# Mutations in a minibinder against orotate phosphoribosyltransferase

The starting design is a 64-residue minibinder that presents an acidic N-terminal loop and two helices to orotate phosphoribosyltransferase from an unclassified Candidatus Hydrogenedentes organism. All structures are predictions, and binding outcomes are computed from them rather than measured.

Target sequence: MKAEQVIQLFRDTGALLEGHFLYTSGRHGRQFLQAARVLQYPGNGEALGRALAAPFEASAIDLVIGPATGGIILAYETARQLGCRAAYTEKADGGGMALKRGFRLKAGERVLVVEDVITTGGSVLKSINHLIERGAEVIGVSVLIDRSAGKAQFPCPFHPVATLAMESWPADDLPPDLAQSEPVDPDDLIEQ

Starting design: GDDDGYTEEDIEEMFALNEALKEKYGEENLKKMLLELALSQNMEQYKAKIEELKPIAEERIKNQ

Predicted complex (target, then binder):
Amino acid sequence: MKAEQVIQLFRDTGALLEGHFLYTSGRHGRQFLQAARVLQYPGNGEALGRALAAPFEASAIDLVIGPATGGIILAYETARQLGCRAAYTEKADGGGMALKRGFRLKAGERVLVVEDVITTGGSVLKSINHLIERGAEVIGVSVLIDRSAGKAQFPCPFHPVATLAMESWPADDLPPDLAQSEPVDPDDLIEQ
Amino acid sequence: GDDDGYTEEDIEEMFALNEALKEKYGEENLKKMLLELALSQNMEQYKAKIEELKPIAEERIKNQ
Repeated sequence: MKAEQVIQLFRDTGALLEGHFLYTSGRHGRQFLQAARVLQYPGNGEALGRALAAPFEASAIDLVIGPATGGIILAYETARQLGCRAAYTEKADGGGMALKRGFRLKAGERVLVVEDVITTGGSVLKSINHLIERGAEVIGVSVLIDRSAGKAQFPCPFHPVATLAMESWPADDLPPDLAQSEPVDPDDLIEQ
Repeated sequence: GDDDGYTEEDIEEMFALNEALKEKYGEENLKKMLLELALSQNMEQYKAKIEELKPIAEERIKNQ
């Protein structure tokens, strides 16, 4: 699956939202990516999992891990394509990420980390840190959409399926159309 | 998420600092530093961790 096909899939499922959004950074934008809408359809999950797995098919991956919550379904589908186990990391005390829930991890296991959308890659880096502390070998990072303009960096091979630059503006310098409308927090959207 | 505790200006500064570390200490040292830097909860902690890690990166270069 190519980058444009991933973006089109987000459009077709309403996962690329258009409007006036207030991001957690305090900046405003015209677009928001909600991968959860894509993943309501299991066939999309299968196709995206195949795309995330493709660069690593010959890498003998033992375990696919995604940070909660965005990475959970993708880790499962990617692991199914590779024929291995899946798990997920969650927020831990001290600001890190950890495998909880009794998920098994043996020293020397070969791990692929997956994510839906990254900006800084912070949750992925925290997950990698935990996995290395547990003695795993982190083989790579595979993500659907890189929003960092290629600036996010990782201590292993990194494979984004798509890269998407999304414009943002500070609250005191909005383009005219945004200045004339009320922003919404995209994480608070509930459909009736 | 990815940007908890960081403003957009913080994120821009983070990327600039990471690039400067790569230029000064090399890509392999930056990769090792990123794992510890990611545990920072704000830019003050991020910058303090950079200063802590610099002597270690310098020692790695000497031993190359």

In the binder's loop, D2 hydrogen-bonds to the target's T119–G121 stretch, D3 hydrogen-bonds to target T24, and D4 forms a salt bridge with target K91. On helix 1, E8 lies against target R27, I11 against target T120, and F15 against target T120 and K151. On helix 2, K31 meets target F154 and P155, while L34, L35 and A38 cover a largely nonpolar patch around target L125, I128 and P155.

Each mutant is made from, and compared with, the best design so far, called the template.

## E8D

The E8D mutant is predicted to bind the target better than the starting design. Glutamate only rests against target R27, whereas aspartate keeps that contact, forms a salt bridge with the arginine and hydrogen-bonds to target S168. The charge is unchanged, so the gain probably reflects how the carboxylate is placed in this model. E8D becomes the template.

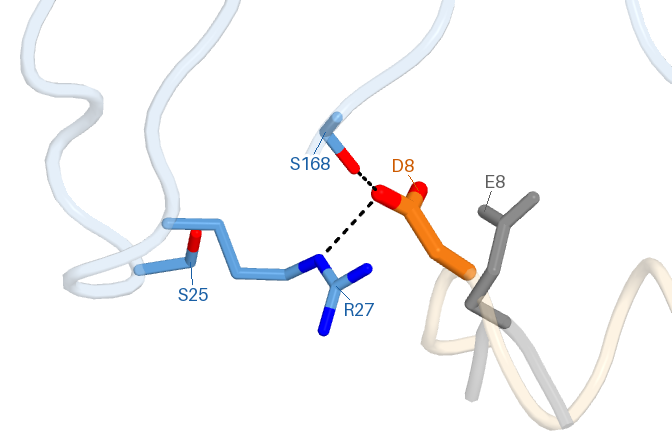
E8D beside target S25, R27 and S168, with the old side chain in gray, the new one in orange and target residues in blue. Throughout, dashed lines are the polar contacts of just the one model drawn; the text follows the consensus of the predictions, so the two can differ.

## D3Y/E19N

The prediction places D3Y/E19N far below the template. In the template, loop residue D3 lies against target T119, and tyrosine does the same. On helix 1, E19 grazes target Q153, while asparagine has no stable partner. Binder D8 also trades its hydrogen bond to target S168 for one to target S25. Replacing a small acid with a bulky ring may disturb the loop, but neither mutation can be blamed alone.

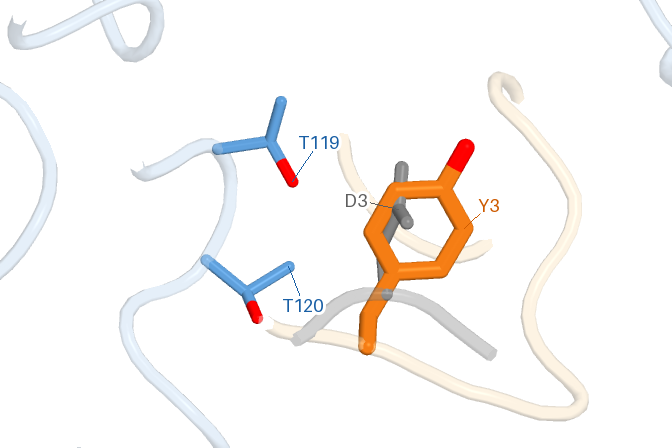
D3Y with target T119 and T120.

## D2G/L30A

D2G/L30A is a large downgrade to predicted binding. Binder D2 nestles along target residues I118 to S123 and hydrogen-bonds to the backbone of T119, T120 and G121. Glycine makes only a backbone hydrogen bond to target S123, although binder D3 picks up a bond to target T120. On helix 2, L30A removes a faint contact with target Q153. Carboxylates suit loops with exposed backbone amides, so D2G is the likelier cause, though it is not tested separately.

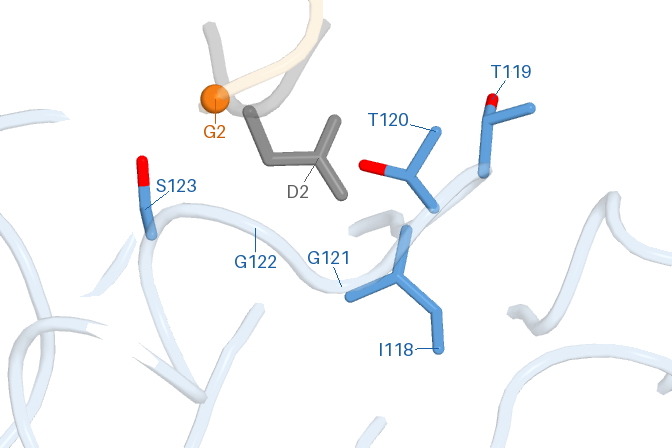
D2G alongside target residues I118 to S123.

## I11A/E12D

I11A/E12D loses to the template in modelled binding. On helix 1, I11 sits against target T119 and T120, whereas alanine only brushes target T120 and K151. Binder M14 and F15 also lose contact with target T120, and F15 leaves target S148 for Q153. New polar contacts appear, including a salt bridge from the previously unengaged position 12 to target K151. They apparently do not repay the lost packing, although the two mutations cannot be separated.

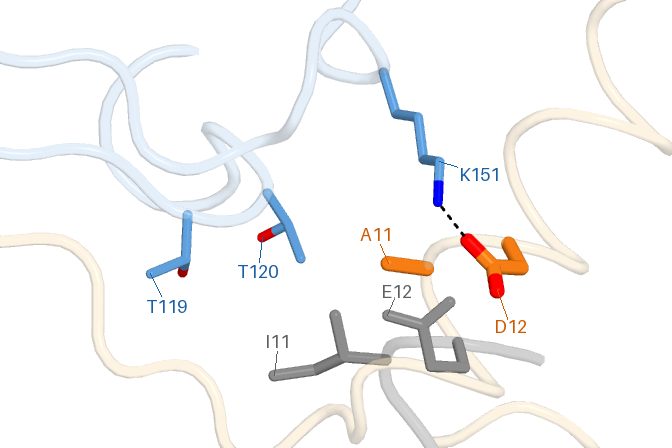
I11A/E12D with target T119, T120 and K151.

## K24E/S40V

K24E/S40V produces tighter predicted binding. Neither position 24 on helix 1 nor position 40 in a loop holds a lasting contact with the target, before or after mutation, so the contacts do not explain the gain. A more negative net charge or an effect on the binder's own fold is possible. Both mutations are carried forward, making E8D/K24E/S40V the template.

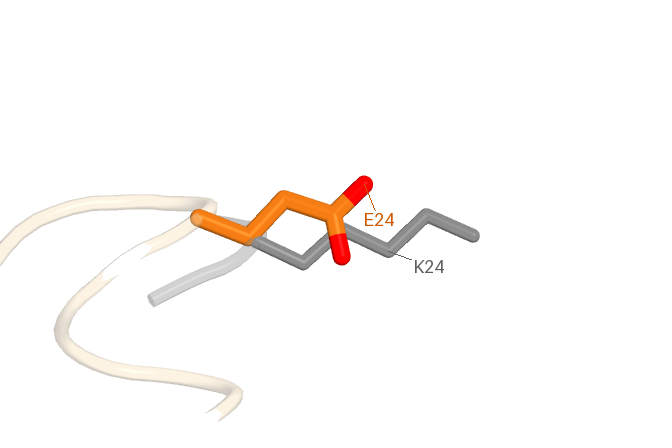
K24E, with no target residue near enough to be drawn.

## F15W/L35K

The effect of F15W/L35K on computed binding is a large reduction. Binder F15 fits against target T120, S148 and K151, and binder L35 against target I128, N129 and P155. The mutant docks differently: tryptophan hydrogen-bonds to the backbone of target T120 and spreads over target L125 and K151 to F154, while lysine scarcely reaches target P155. The larger ring may force the shift, or the charged lysine may be unable to hold the nonpolar patch, or both.

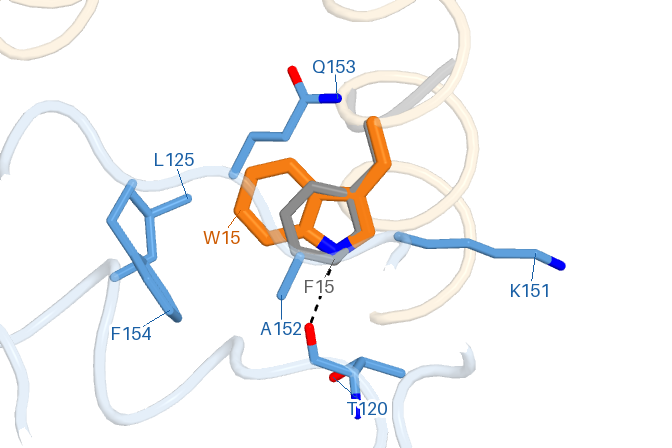
F15W with target T120, L125 and K151 to F154, the old binder overlaid on the new pose.

## I11L

The I11L mutant is expected to bind far worse than the template. Isoleucine's close fit against target T119 and T120 dwindles to a glancing contact, and binder D4 loses its salt bridge with target K91. The two side chains are equal in size and similarly hydrophobic, which points to shape: branching at the β-carbon probably puts bulk where the target's threonines can meet it.

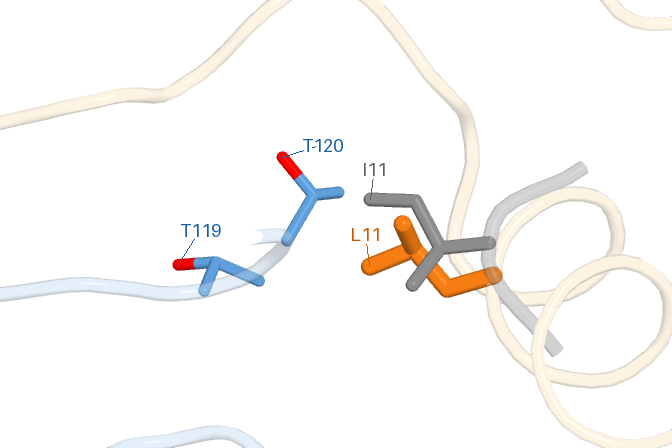
I11L with target T119 and T120.

## N18Y

Modelling places N18Y below the template. On helix 1, asparagine only skims target Q153, while tyrosine lies firmly against it. Binder D2 gains a hydrogen bond to the backbone of target G122, and binder L34 reaches target F154, but binder M14 comes away from target T120. As with I11A/E12D, packing around that threonine may matter more than contacts added elsewhere.

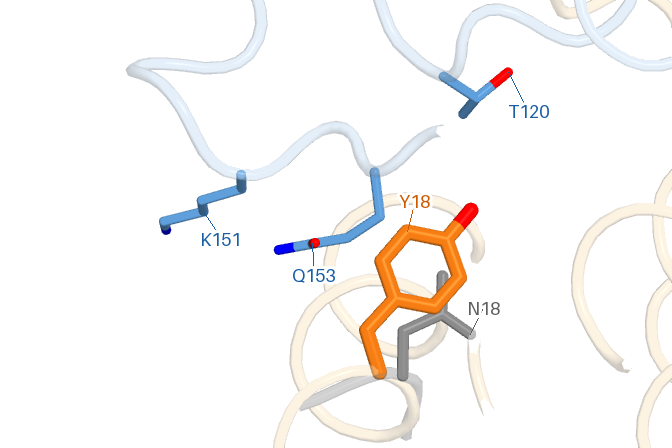
N18Y with target T120, K151 and Q153.

## E19N/L34E

E19N/L34E amounts to a severe downgrade in predicted binding. In the template, L34 on helix 2 contacts target L125 and Q153, and E19 lies at the fringe of the interface. The mutant cannot be placed reliably on the target, so its contacts are unknown. Burying a carboxylate beside a leucine is a plausible cost. However, E19N appears in both this mutant and D3Y/E19N, and it may contribute.

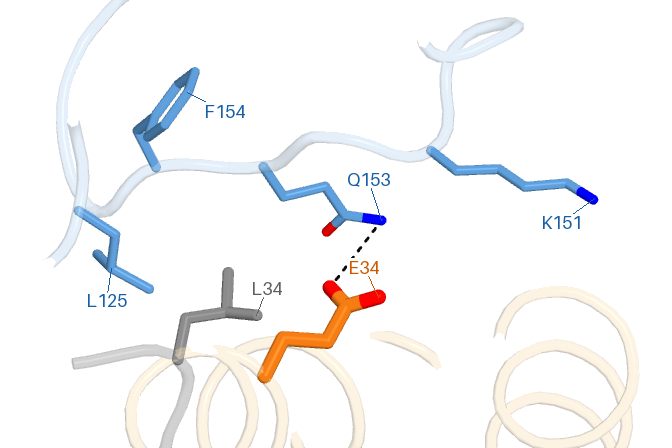
L34E with target L125, K151, Q153 and F154.

## D8E

D8E is roughly neutral for predicted binding. The restored glutamate matches aspartate's contacts, including the salt bridge with target R27 and the hydrogen bond to target S168, both of which it lacks in the starting design. This suggests that making these interactions matters more than which acid makes them. The template keeps D8.

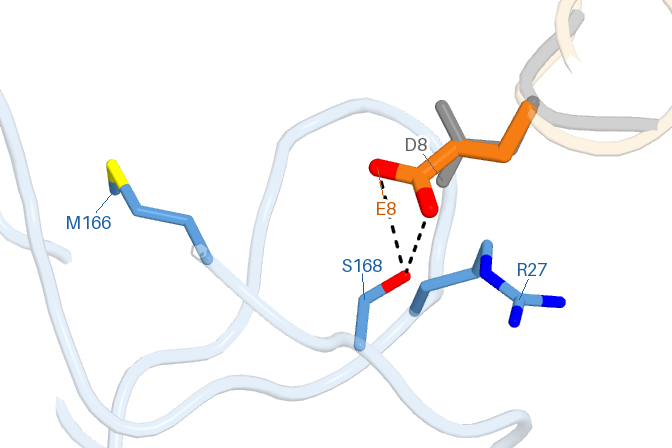
D8E with target R27, M166 and S168.

## N18Q

N18Q leaves computed binding essentially unaltered. Glutamine retains asparagine's light touch on target Q153 and adds an equally light one on target K151. This peripheral position seems to accept a longer amide more readily than an aromatic ring. The template keeps N18.

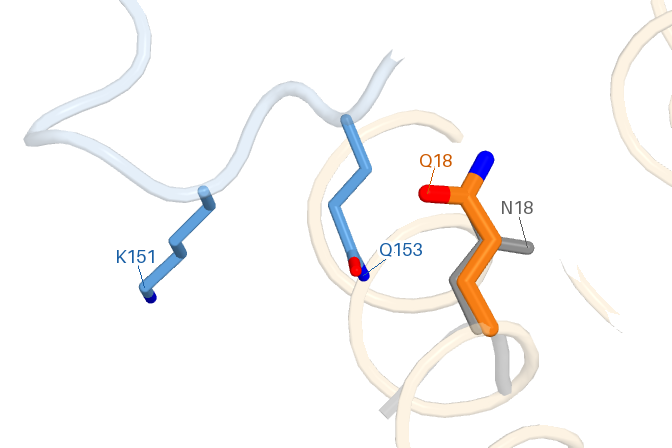
N18Q with target K151 and Q153.

## F15L/A38K

Judged against the template, F15L/A38K sharply reduces predicted binding. No dependable bound arrangement emerges. Leucine removes the ring that lies against target T120, S148 and K151, and lysine puts a long, charged side chain where A38 on helix 2 meets target L125. Either change could account for the loss.

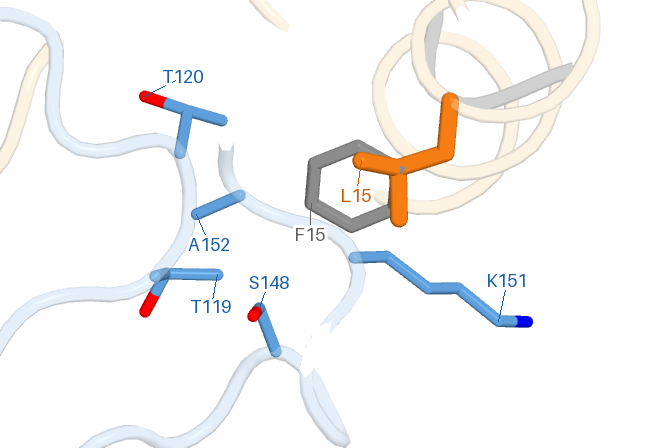
F15L overlaid on the earlier design's pose, with target T119, T120, S148, K151 and A152.

## L35M

The L35M mutant is predicted to bind far worse. Methionine reaches the same target residues as leucine, I128, N129 and P155, and its backbone adds a hydrogen bond to target N129. Binder K31 also gains contact with target F154. These contacts do not account for the drop. One possibility is that flexible methionine fills the patch less snugly than branched leucine.

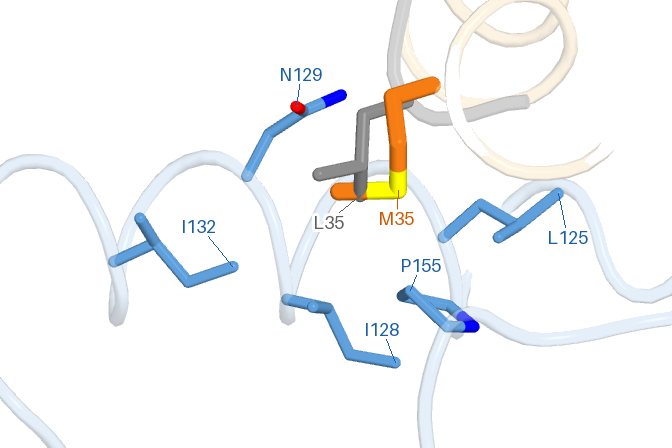
L35M with target L125, I128, N129, I132 and P155.

## F15I

The prediction puts F15I far below the template. Phenylalanine spans target T120, S148 and K151, whereas the isoleucine mutant has no trustworthy position on the target. This single mutation isolates position 15 and suggests that hydrophobicity alone is insufficient there. The reach and flat face of the phenyl ring probably matter.

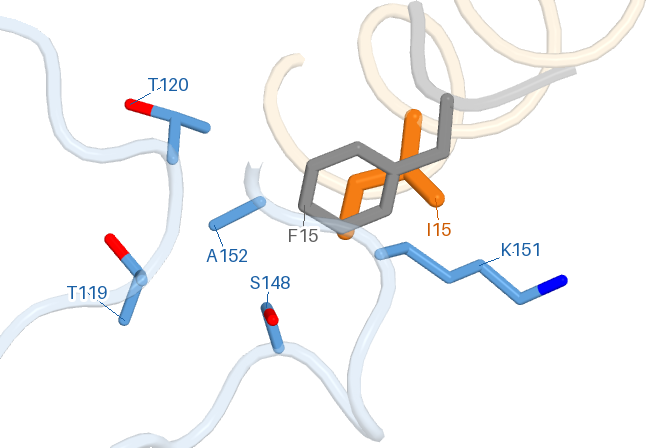
F15I with target T119, T120, S148, K151 and A152.

## L34F

L34F is a major downgrade to modelled binding. Leucine fits against target L125 and Q153, but with phenylalanine the binder's placement becomes too uncertain to assign contacts. The side chain remains nonpolar, so the likely difficulty is a rigid ring too large for the space.

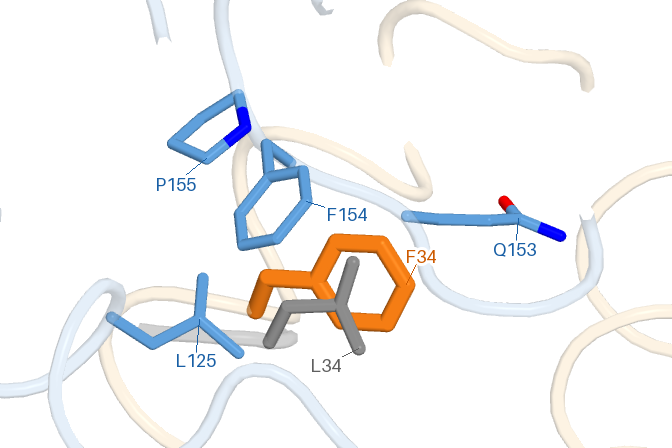
L34F with target L125, Q153, F154 and P155.

## E8D/K24E/S40V and the target's preferences

The best design overall is E8D/K24E/S40V. It is predicted to bind far better than the starting design, and its interface is modelled with confidence.

Final design: GDDDGYTDEDIEEMFALNEALKEEYGEENLKKMLLELALVQNMEQYKAKIEELKPIAEERIKNQ

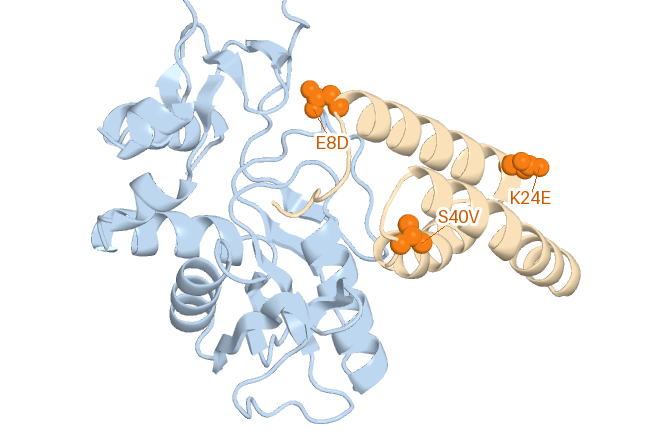
The whole final complex, with the target in pale blue, the binder in pale orange and the E8D, K24E and S40V side chains as orange spheres.

The predictions favor a closely fitted hydrophobic core. On helix 1, that means β-branched I11, M14 and the phenyl ring of F15 gathered around target T120. On helix 2, it means leucines at positions 34 and 35 against target L125, I128 and P155, flanked by K31 and the small A38.

Around this core, the models favor acidic side chains: D4 facing target K91, either acid at position 8 facing target R27 and S168, and E9, which also forms a salt bridge with target R27 in the final design. Binder D2 appears worth keeping, although in the final model it only rests against target S123. K24E and S40V help as a pair without a steady contact of their own.

The predictions argue against reshaping binder positions 11, 15, 34 and 35, where even hydrophobic replacements are costly, and against tyrosine at position 18. Less certainly, because the evidence comes from double mutants, they disfavor charges at positions 34, 35 and 38 and the removal of acids from the N-terminal loop.